Target, the bacterial cell wall hydrolase CwlJ: MYRGEKMSRIAYNQREVDLLARLIRAEAVGEGDEGMLLVGNVVVNRVAAQCDVFRDVTSITEAIYQKNAFAGVESPLFQGPANTKEKELAQKTIEYYRRSPATYALWFKNPGTNVVCPEKFYGYLAGRFKSHCFYDPGEELRCDF

Starting antibody Fv, with VH and VL each numbered sequentially: VH: QVQLVQSGAEVKKPGSSVKVSCKASGGDIRYFKVSWVRQAPGQGLEWMGWIKPNVGKTNYAQKFQGRVIITADESSNTAYMELNSLKSEDTAVYYCAKLSSSIIVTGDEVIEVQGGIWGQGTMVTVSS VL: DIVLTQTPLSLPVSLGDQASISCRSSQSLLDIFGDNYLHWYLQKPGQSPKLLIYKASNRASGVPDRFSGSGSGTDFTLKISRVEAEDLGVYFCSQDPGLKATTFGAGTKLELK

Folding the sequences together gives this model.
Amino acid sequence: MYRGEKMSRIAYNQREVDLLARLIRAEAVGEGDEGMLLVGNVVVNRVAAQCDVFRDVTSITEAIYQKNAFAGVESPLFQGPANTKEKELAQKTIEYYRRSPATYALWFKNPGTNVVCPEKFYGYLAGRFKSHCFYDPGEELRCDF
Amino acid sequence: QVQLVQSGAEVKKPGSSVKVSCKASGGDIRYFKVSWVRQAPGQGLEWMGWIKPNVGKTNYAQKFQGRVIITADESSNTAYMELNSLKSEDTAVYYCAKLSSSIIVTGDEVIEVQGGIWGQGTMVTVSS
Amino acid sequence: DIVLTQTPLSLPVSLGDQASISCRSSQSLLDIFGDNYLHWYLQKPGQSPKLLIYKASNRASGVPDRFSGSGSGTDFTLKISRVEAEDLGVYFCSQDPGLKATTFGAGTKLELK
Repeated sequence: MYRGEKMSRIAYNQREVDLLARLIRAEAVGEGDEGMLLVGNVVVNRVAAQCDVFRDVTSITEAIYQKNAFAGVESPLFQGPANTKEKELAQKTIEYYRRSPATYALWFKNPGTNVVCPEKFYGYLAGRFKSHCFYDPGEELRCDF
Repeated sequence: QVQLVQSGAEVKKPGSSVKVSCKASGGDIRYFKVSWVRQAPGQGLEWMGWIKPNVGKTNYAQKFQGRVIITADESSNTAYMELNSLKSEDTAVYYCAKLSSSIIVTGDEVIEVQGGIWGQGTMVTVSS
Repeated sequence: DIVLTQTPLSLPVSLGDQASISCRSSQSLLDIFGDNYLHWYLQKPGQSPKLLIYKASNRASGVPDRFSGSGSGTDFTLKISRVEAEDLGVYFCSQDPGLKATTFGAGTKLELK
């Protein structure tokens, strides 16, 4: 039972916990639990960010299905309900999980084998975890999360 | 289909307060940015502020800072705008609106619900 | 705050005319993904505004093909290819940012000559 907003960064429902769990599985299951948590952090950050870039994103559902937001939506790994462990990881990212390099990240990419993280993507390189590079918004976007 | 239905017209004295309600149907207000816009007789549209209940944030136009309070009650699916210290120039029609688009997932389909949904308006008249 | 300047403020027409309304923004409304966050509304007397065009060029559901929007960055245009009686009223452009104030143009009254 959901008990209140002060236990979480954003409002959500149980379908959205499943949806986020499926996305982080699709994007980062190969990166282990920490990699999945960091990707989940990016998704939740987009909802919380209050940036013009994400002005129309007010829910986890909208963040995940925003046009061209996450390639994982097209993955077979996105299909089918999430399991209990995957949902627990998603729940942590919704509640309070915020960790470097994803603390303020709004984007991530996997640049491929033997490729150093580009310094710039849609934002500026915040750091790397295993295969994923994470990117913070530039100050010009004036995000507040 | 999202609809916004507002409370009825009010007549108020200068110095008093008004609280206008905006009840949503066809969607969960927690996930809306609910904006408030007023229109004085014969004049243009003036933005007052918005609330994003899902992130617990509000933003008020500088002109109304200190006089306006925008809230949402999730249990009744209703947003409210309270304007204090009323003056005669506050006489206007007050609108709530969902100006932004949103996305709804139905089964495997992703459906964009376009924004630009306005309540019917609430006339507030401030006179002695 | 972003200022939207509409021209003309009054546009007298005969039914069947083409009509064109301009909206100029004090700052670019183009985001890094190529969307222009400029919208057009029609308001008839005694009614709420009705969305016509969103994100500069997309017609809202139920809006006839005679309405079209164009422009990018700071300069935007609404066109009506053949004005009908139900098109009379006041047209507003608006911009709706994430963090900053929503603003509206002053309006353009489309009226019969």

All structures and outcomes here come from computation, and none has been measured.

## Mutant 1

Problem: VH Lys52, in CDR-H2, hydrogen-bonds to and packs against target Gln50. Is p.Lys52Asn predicted to damage the interface?

Solution: No, predicted binding improves, and this mutant becomes the parent sequence. Asn52 keeps the hydrogen bond, VH Lys33 adds another to Gln50, and VH Arg30 meets target Ala11. These neighbouring adjustments may outweigh the contacts lost.

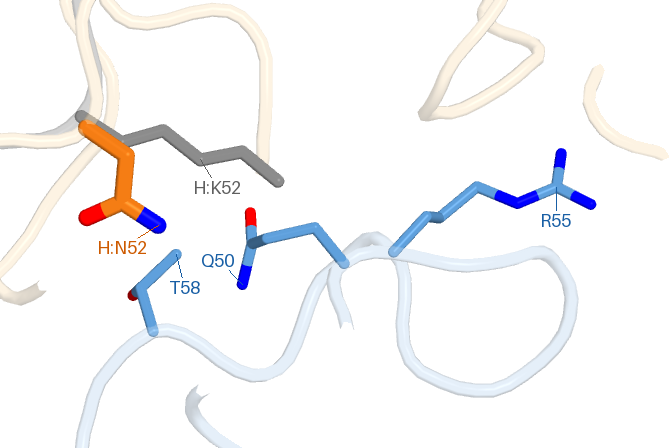
VH p.Lys52Asn near target Gln50, Arg55 and Thr58, with the old side chain gray, the new one orange and the target blue. In every panel, a dashed line is a polar contact in that particular model; the description keeps to bonds found in a majority of the models.

## Mutant 2

Problem: VH Ile104, in CDR-H3, has no lasting contact with the target. Briefly, what does p.Ile104Met do to predicted binding?

Solution: It impairs it severely, and the mutant cannot be placed reliably on the target. Contacts offer no explanation, though the branched isoleucine may support the loop's shape.

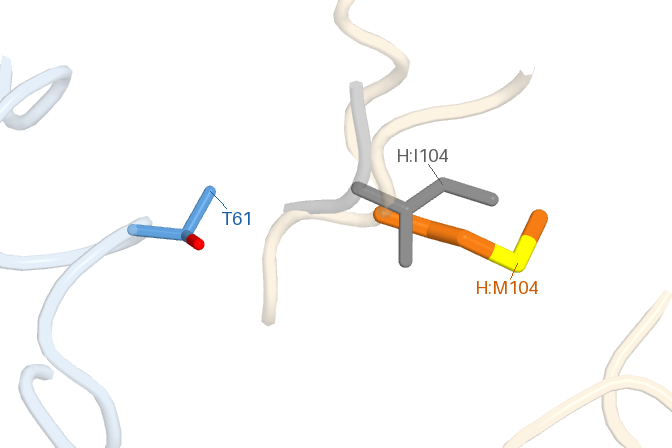
VH p.Ile104Met near target Thr61.

## Mutant 3

Problem: VL Leu99, in CDR-L3, rests against target Gln50 and Cys51. Is p.Leu99Val modelled as a stronger or weaker binder than the parent sequence?

Solution: A much weaker one. Valine keeps both contacts, and its backbone bonds to target Asp52, but VH Lys33 loses target Gln50. With gains and losses elsewhere too, the size of the drop is unexplained.

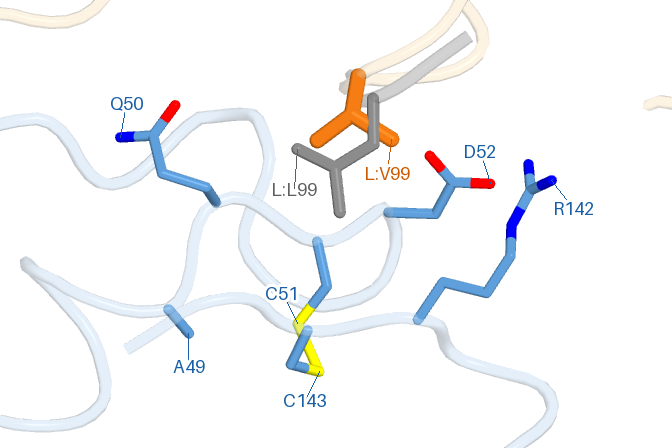
VL p.Leu99Val near target Gln50, Cys51 and Asp52.

## Mutant 4

Problem: VL Gly98, in CDR-L3, grazes target Gln50 and Arg55. Should p.Gly98Ser go into affinity maturation?

Solution: No, it is predicted to undermine binding badly. Serine bonds to the backbone of target Cys51 and Asp52, but VH Lys33 loses its bonds to target Gln50 and Arg55. A side chain here may disturb how the loop sits.

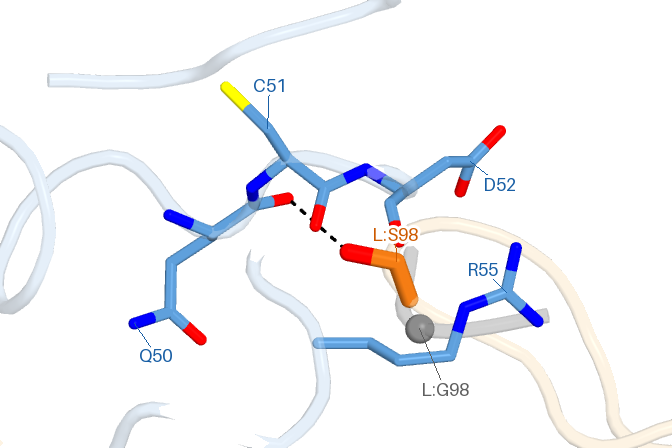
VL p.Gly98Ser near target Gln50, Cys51, Asp52 and Arg55.

## Mutant 5

Problem: VL Phe33, in CDR-L1, lies against target Val53. Is p.Phe33Tyr expected to harm the interface?

Solution: No, modelled binding benefits, and the mutation joins the parent sequence. Tyrosine retains Val53, reaches target Tyr122 and hydrogen-bonds to target Trp107, while VL Ile32 gains target Asp52 and Trp107. The added hydroxyl probably anchors the ring in this largely aromatic patch.

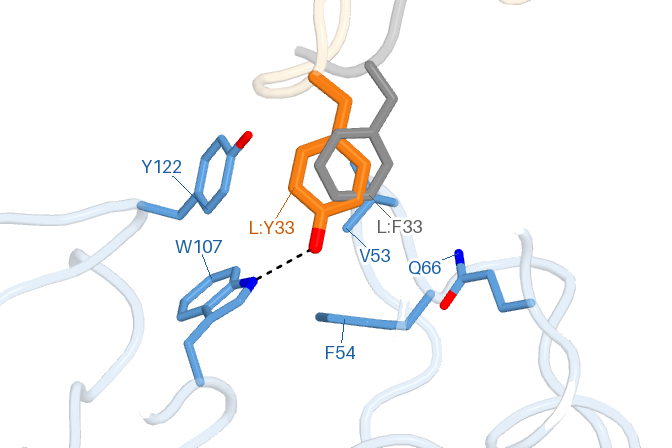
VL p.Phe33Tyr near target Val53, Trp107 and Tyr122.

## Mutant 6

Problem: VH Phe32, in CDR-H1, only brushes target Thr58. What is the computed effect of p.Phe32Tyr on binding?

Solution: Essentially none, so Phe32 stays. Tyrosine makes no persistent target contact, which suggests that its hydroxyl has no partner there.

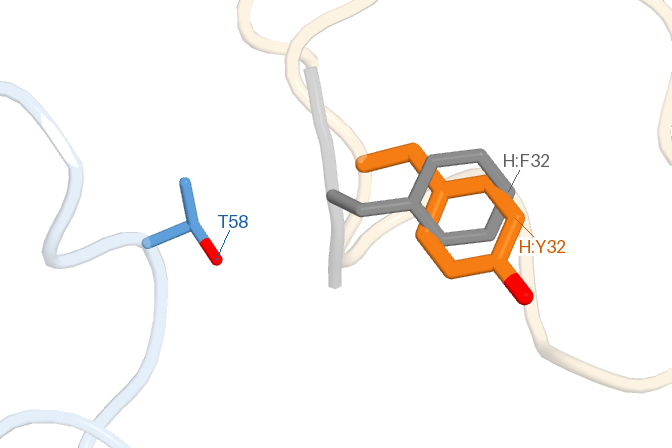
VH p.Phe32Tyr near target Thr58.

## Mutant 7

Problem: VL Tyr33 touches target Val53 and Tyr122 and bonds to Trp107. Does p.Tyr33Leu give a stronger or weaker predicted binder?

Solution: A weaker one. Leucine preserves the packing but cannot bond to Trp107. Since phenylalanine also trails tyrosine, hydrophobic contact alone seems to fall short here.

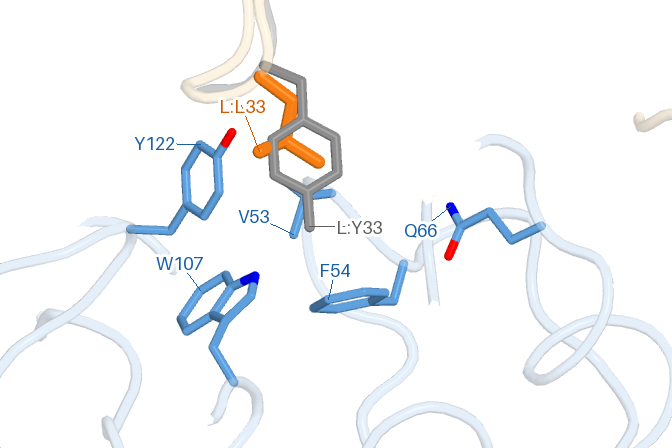
VL p.Tyr33Leu near target Val53, Trp107 and Tyr122.

## Mutant 8

Problem: VH Asn54, in CDR-H2, packs against target Ala11 and Thr58 and hydrogen-bonds to their backbones. Does p.Asn54Phe belong in affinity maturation?

Solution: No, computed binding falls sharply. Phenylalanine lies against target Lys6, Ile10 and Ala11, and all the position's hydrogen bonds vanish. The exposed target backbone probably needs a polar partner.

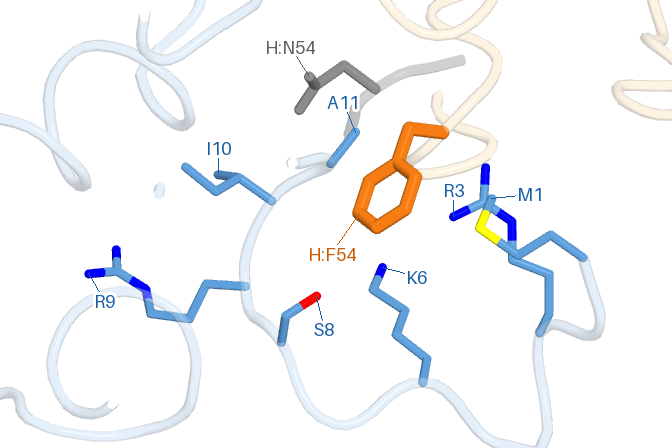
VH p.Asn54Phe near target Lys6, Ile10 and Ala11.

## Mutant 9

Problem: VH Val110, in CDR-H3, leans on target Tyr65. Would p.Val110Leu weaken the modelled interface?

Solution: No, predicted binding holds, and valine is retained. Leucine makes the same contact, so either aliphatic side chain appears to suit the tyrosine ring.

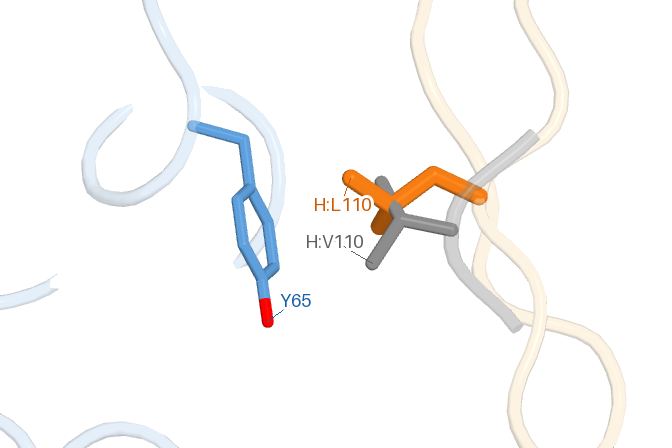
VH p.Val110Leu near target Tyr65.

## Mutant 10

Problem: VL Gly98 makes only glancing contact with target Gln50 and Arg55. How does p.Gly98Leu affect predicted binding?

Solution: It impairs it. Leucine packs against Arg55, but VL Ile32 loses target Asp52 and VH Lys33 loses Gln50. As with serine, fitting a side chain here may unsettle nearby contacts.

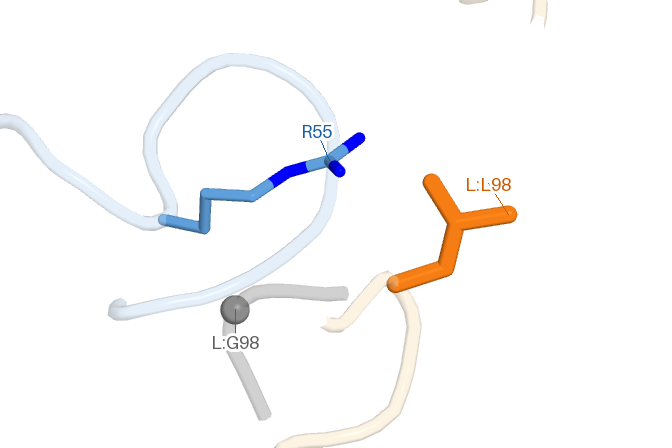
VL p.Gly98Leu near target Arg55, with the old binder overlaid on the new pose.

## Mutant 11

Problem: VL Gly98 still just skims target Gln50 and Arg55. Is p.Gly98Asp expected to bind more strongly or more weakly than the parent sequence?

Solution: More weakly. Aspartate forms a salt bridge with Arg55, yet VL Leu99 loses target Cys51. Polar, hydrophobic and acidic replacements all fall behind, so the loop may need glycine's small size or backbone freedom.

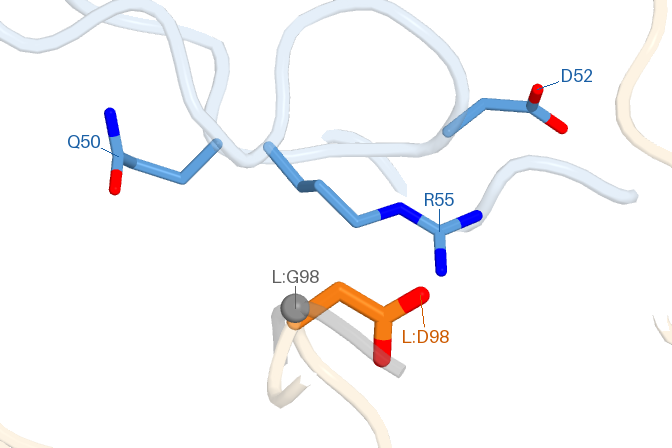
VL p.Gly98Asp near target Gln50, Asp52 and Arg55.

## Mutant 12

Problem: VH Asn54 bonds to the backbone of target Ala11 and Thr58. Should p.Asn54His go forward?

Solution: Yes, it is predicted to boost binding and enters the parent sequence. Histidine keeps the backbone-to-backbone bond with Ala11, packs against target Val47 and Thr58, and bonds to the Val47 backbone. VH Tyr31 also gains a bond to target Glu16. Unlike phenylalanine, this ring can hydrogen-bond, which may explain the difference.

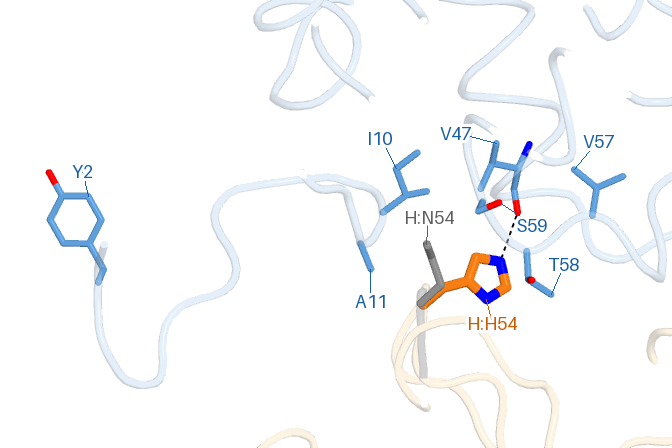
VH p.Asn54His near target Ala11, Val47 and Thr58.

## Mutant 13

Problem: VH Asn52 bonds to target Gln50, and VH Ser102, in CDR-H3, lightly touches target Glu62. Is p.Asn52Arg/p.Ser102Tyr predicted to damage the interface?

Solution: No, computed binding improves, and both mutations join the parent sequence. Arginine keeps the Gln50 bond, packs against that residue and bonds to the target Arg55 backbone. Tyr102 still only grazes Glu62, while VH Ile103 gains target Thr61. Arginine's reach may help, but neither mutation is tested alone, so neither can be credited.

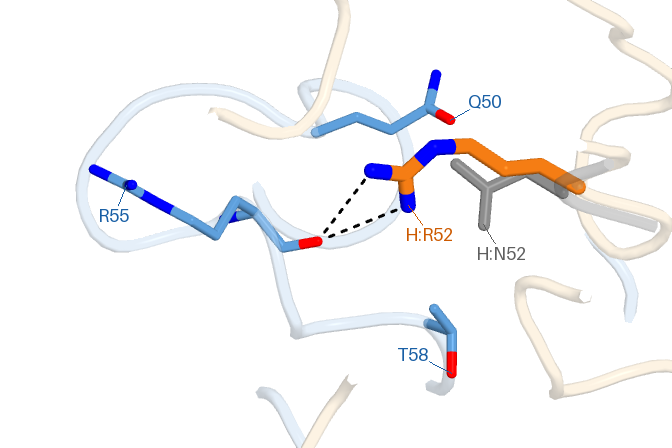
VH p.Asn52Arg near target Gln50, Arg55 and Thr58.

## Mutant 14

Problem: VH Ser100, in CDR-H3, sits against target Asp56. In short, what does p.Ser100Asp mean for modelled binding?

Solution: A large loss. The two aspartates lie close together and probably repel, and VH Arg52 loses its bond to the target Arg55 backbone.

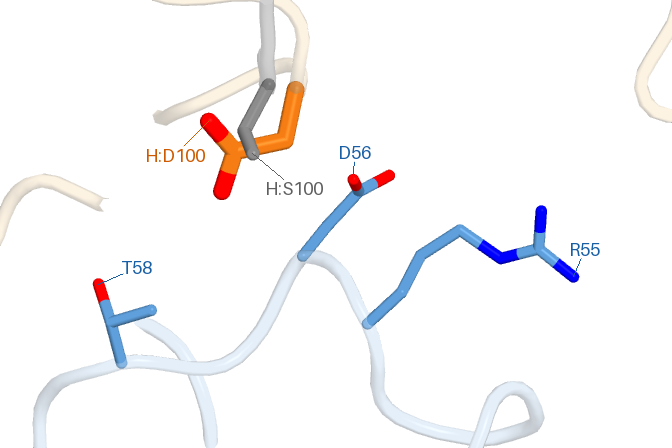
VH p.Ser100Asp near target Arg55, Asp56 and Thr58.

## Mutant 15

Problem: VL Tyr37, in CDR-L1, packs against target Arg55 and hydrogen-bonds to Asp56. Is p.Tyr37Arg a stronger or weaker binder in the prediction?

Solution: A far weaker one. The Asp56 bond disappears, and the new arginine lies beside Arg55, where like charges probably repel.

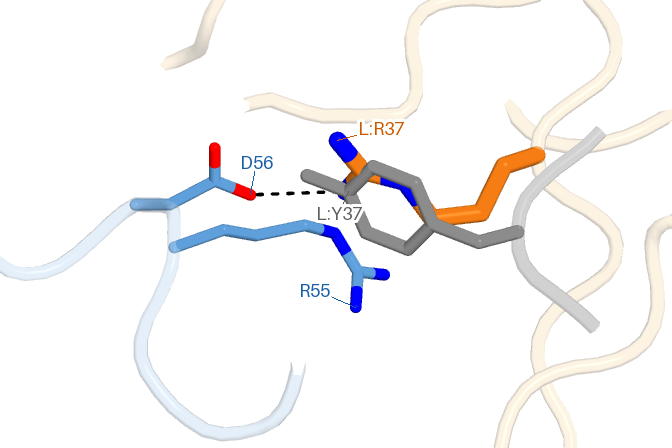
VL p.Tyr37Arg near target Arg55 and Asp56.

## Mutant 16

Problem: VL Ile32, in CDR-L1, contacts target Asp52, Val53, Trp107, Tyr122 and Leu141, and its backbone bonds to Asp52. Should p.Ile32Asp be taken into affinity maturation?

Solution: No, it is expected to weaken binding. Aspartate holds none of these contacts steadily, probably because a carboxylate suits neither the hydrophobic patch nor the acidic Asp52.

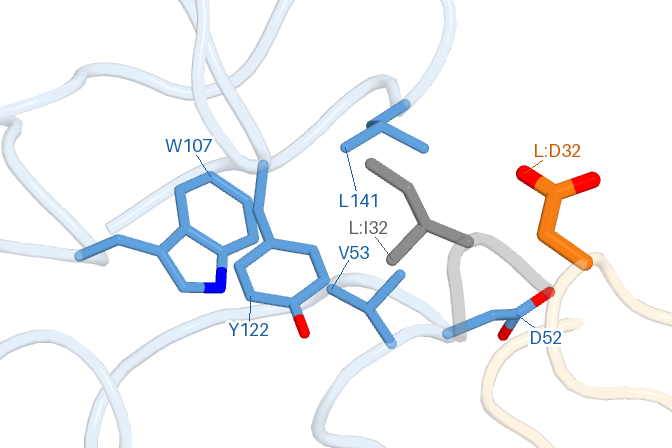
VL p.Ile32Asp near target Asp52, Val53, Trp107, Tyr122 and Leu141.

## What the predictions favor

The best design, mutant 13, carries VH p.Lys52Arg/p.Asn54His/p.Ser102Tyr and VL p.Phe33Tyr. Its interface is modelled with confidence, and its predicted binding is far better than that of the starting antibody.

Final sequence: VH: QVQLVQSGAEVKKPGSSVKVSCKASGGDIRYFKVSWVRQAPGQGLEWMGWIRPHVGKTNYAQKFQGRVIITADESSNTAYMELNSLKSEDTAVYYCAKLSSYIIVTGDEVIEVQGGIWGQGTMVTVSS VL: DIVLTQTPLSLPVSLGDQASISCRSSQSLLDIYGDNYLHWYLQKPGQSPKLLIYKASNRASGVPDRFSGSGSGTDFTLKISRVEAEDLGVYFCSQDPGLKATTFGAGTKLELK

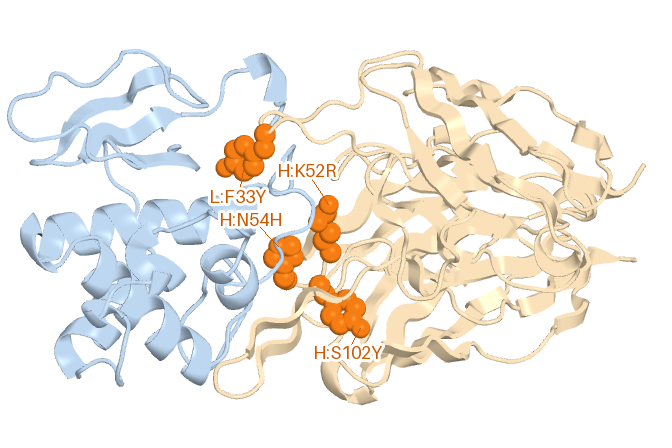
The final complex, with the target pale blue, the binder pale orange and side chains that differ from the start as orange spheres.

At the target patch formed by Val53, Trp107 and Tyr122, the predictions favor hydrophobic VL Ile32 beside a hydrogen-bonding aromatic, VL Tyr33. Around target Ala11, Gln50 and Thr58, they favor hydrogen-bonding side chains: histidine at VH 54 and arginine at VH 52, the latter tested only together with VH Tyr102. VH Tyr31 adds packing and a bond to target Glu16. Target Tyr65 is met by aliphatic VH Ile103, Val105 and Val110, with leucine also tolerated at 110.

The target's Arg55 and Asp56 are best met by the uncharged VL Tyr37 and VH Ser100. The predictions argue against like charges there, against aspartate at VL 32 and against phenylalanine at VH 54. They also favor leaving VL Gly98, VL Leu99 and VH Ile104 alone, since every replacement tried lowers computed binding, even when it adds contacts.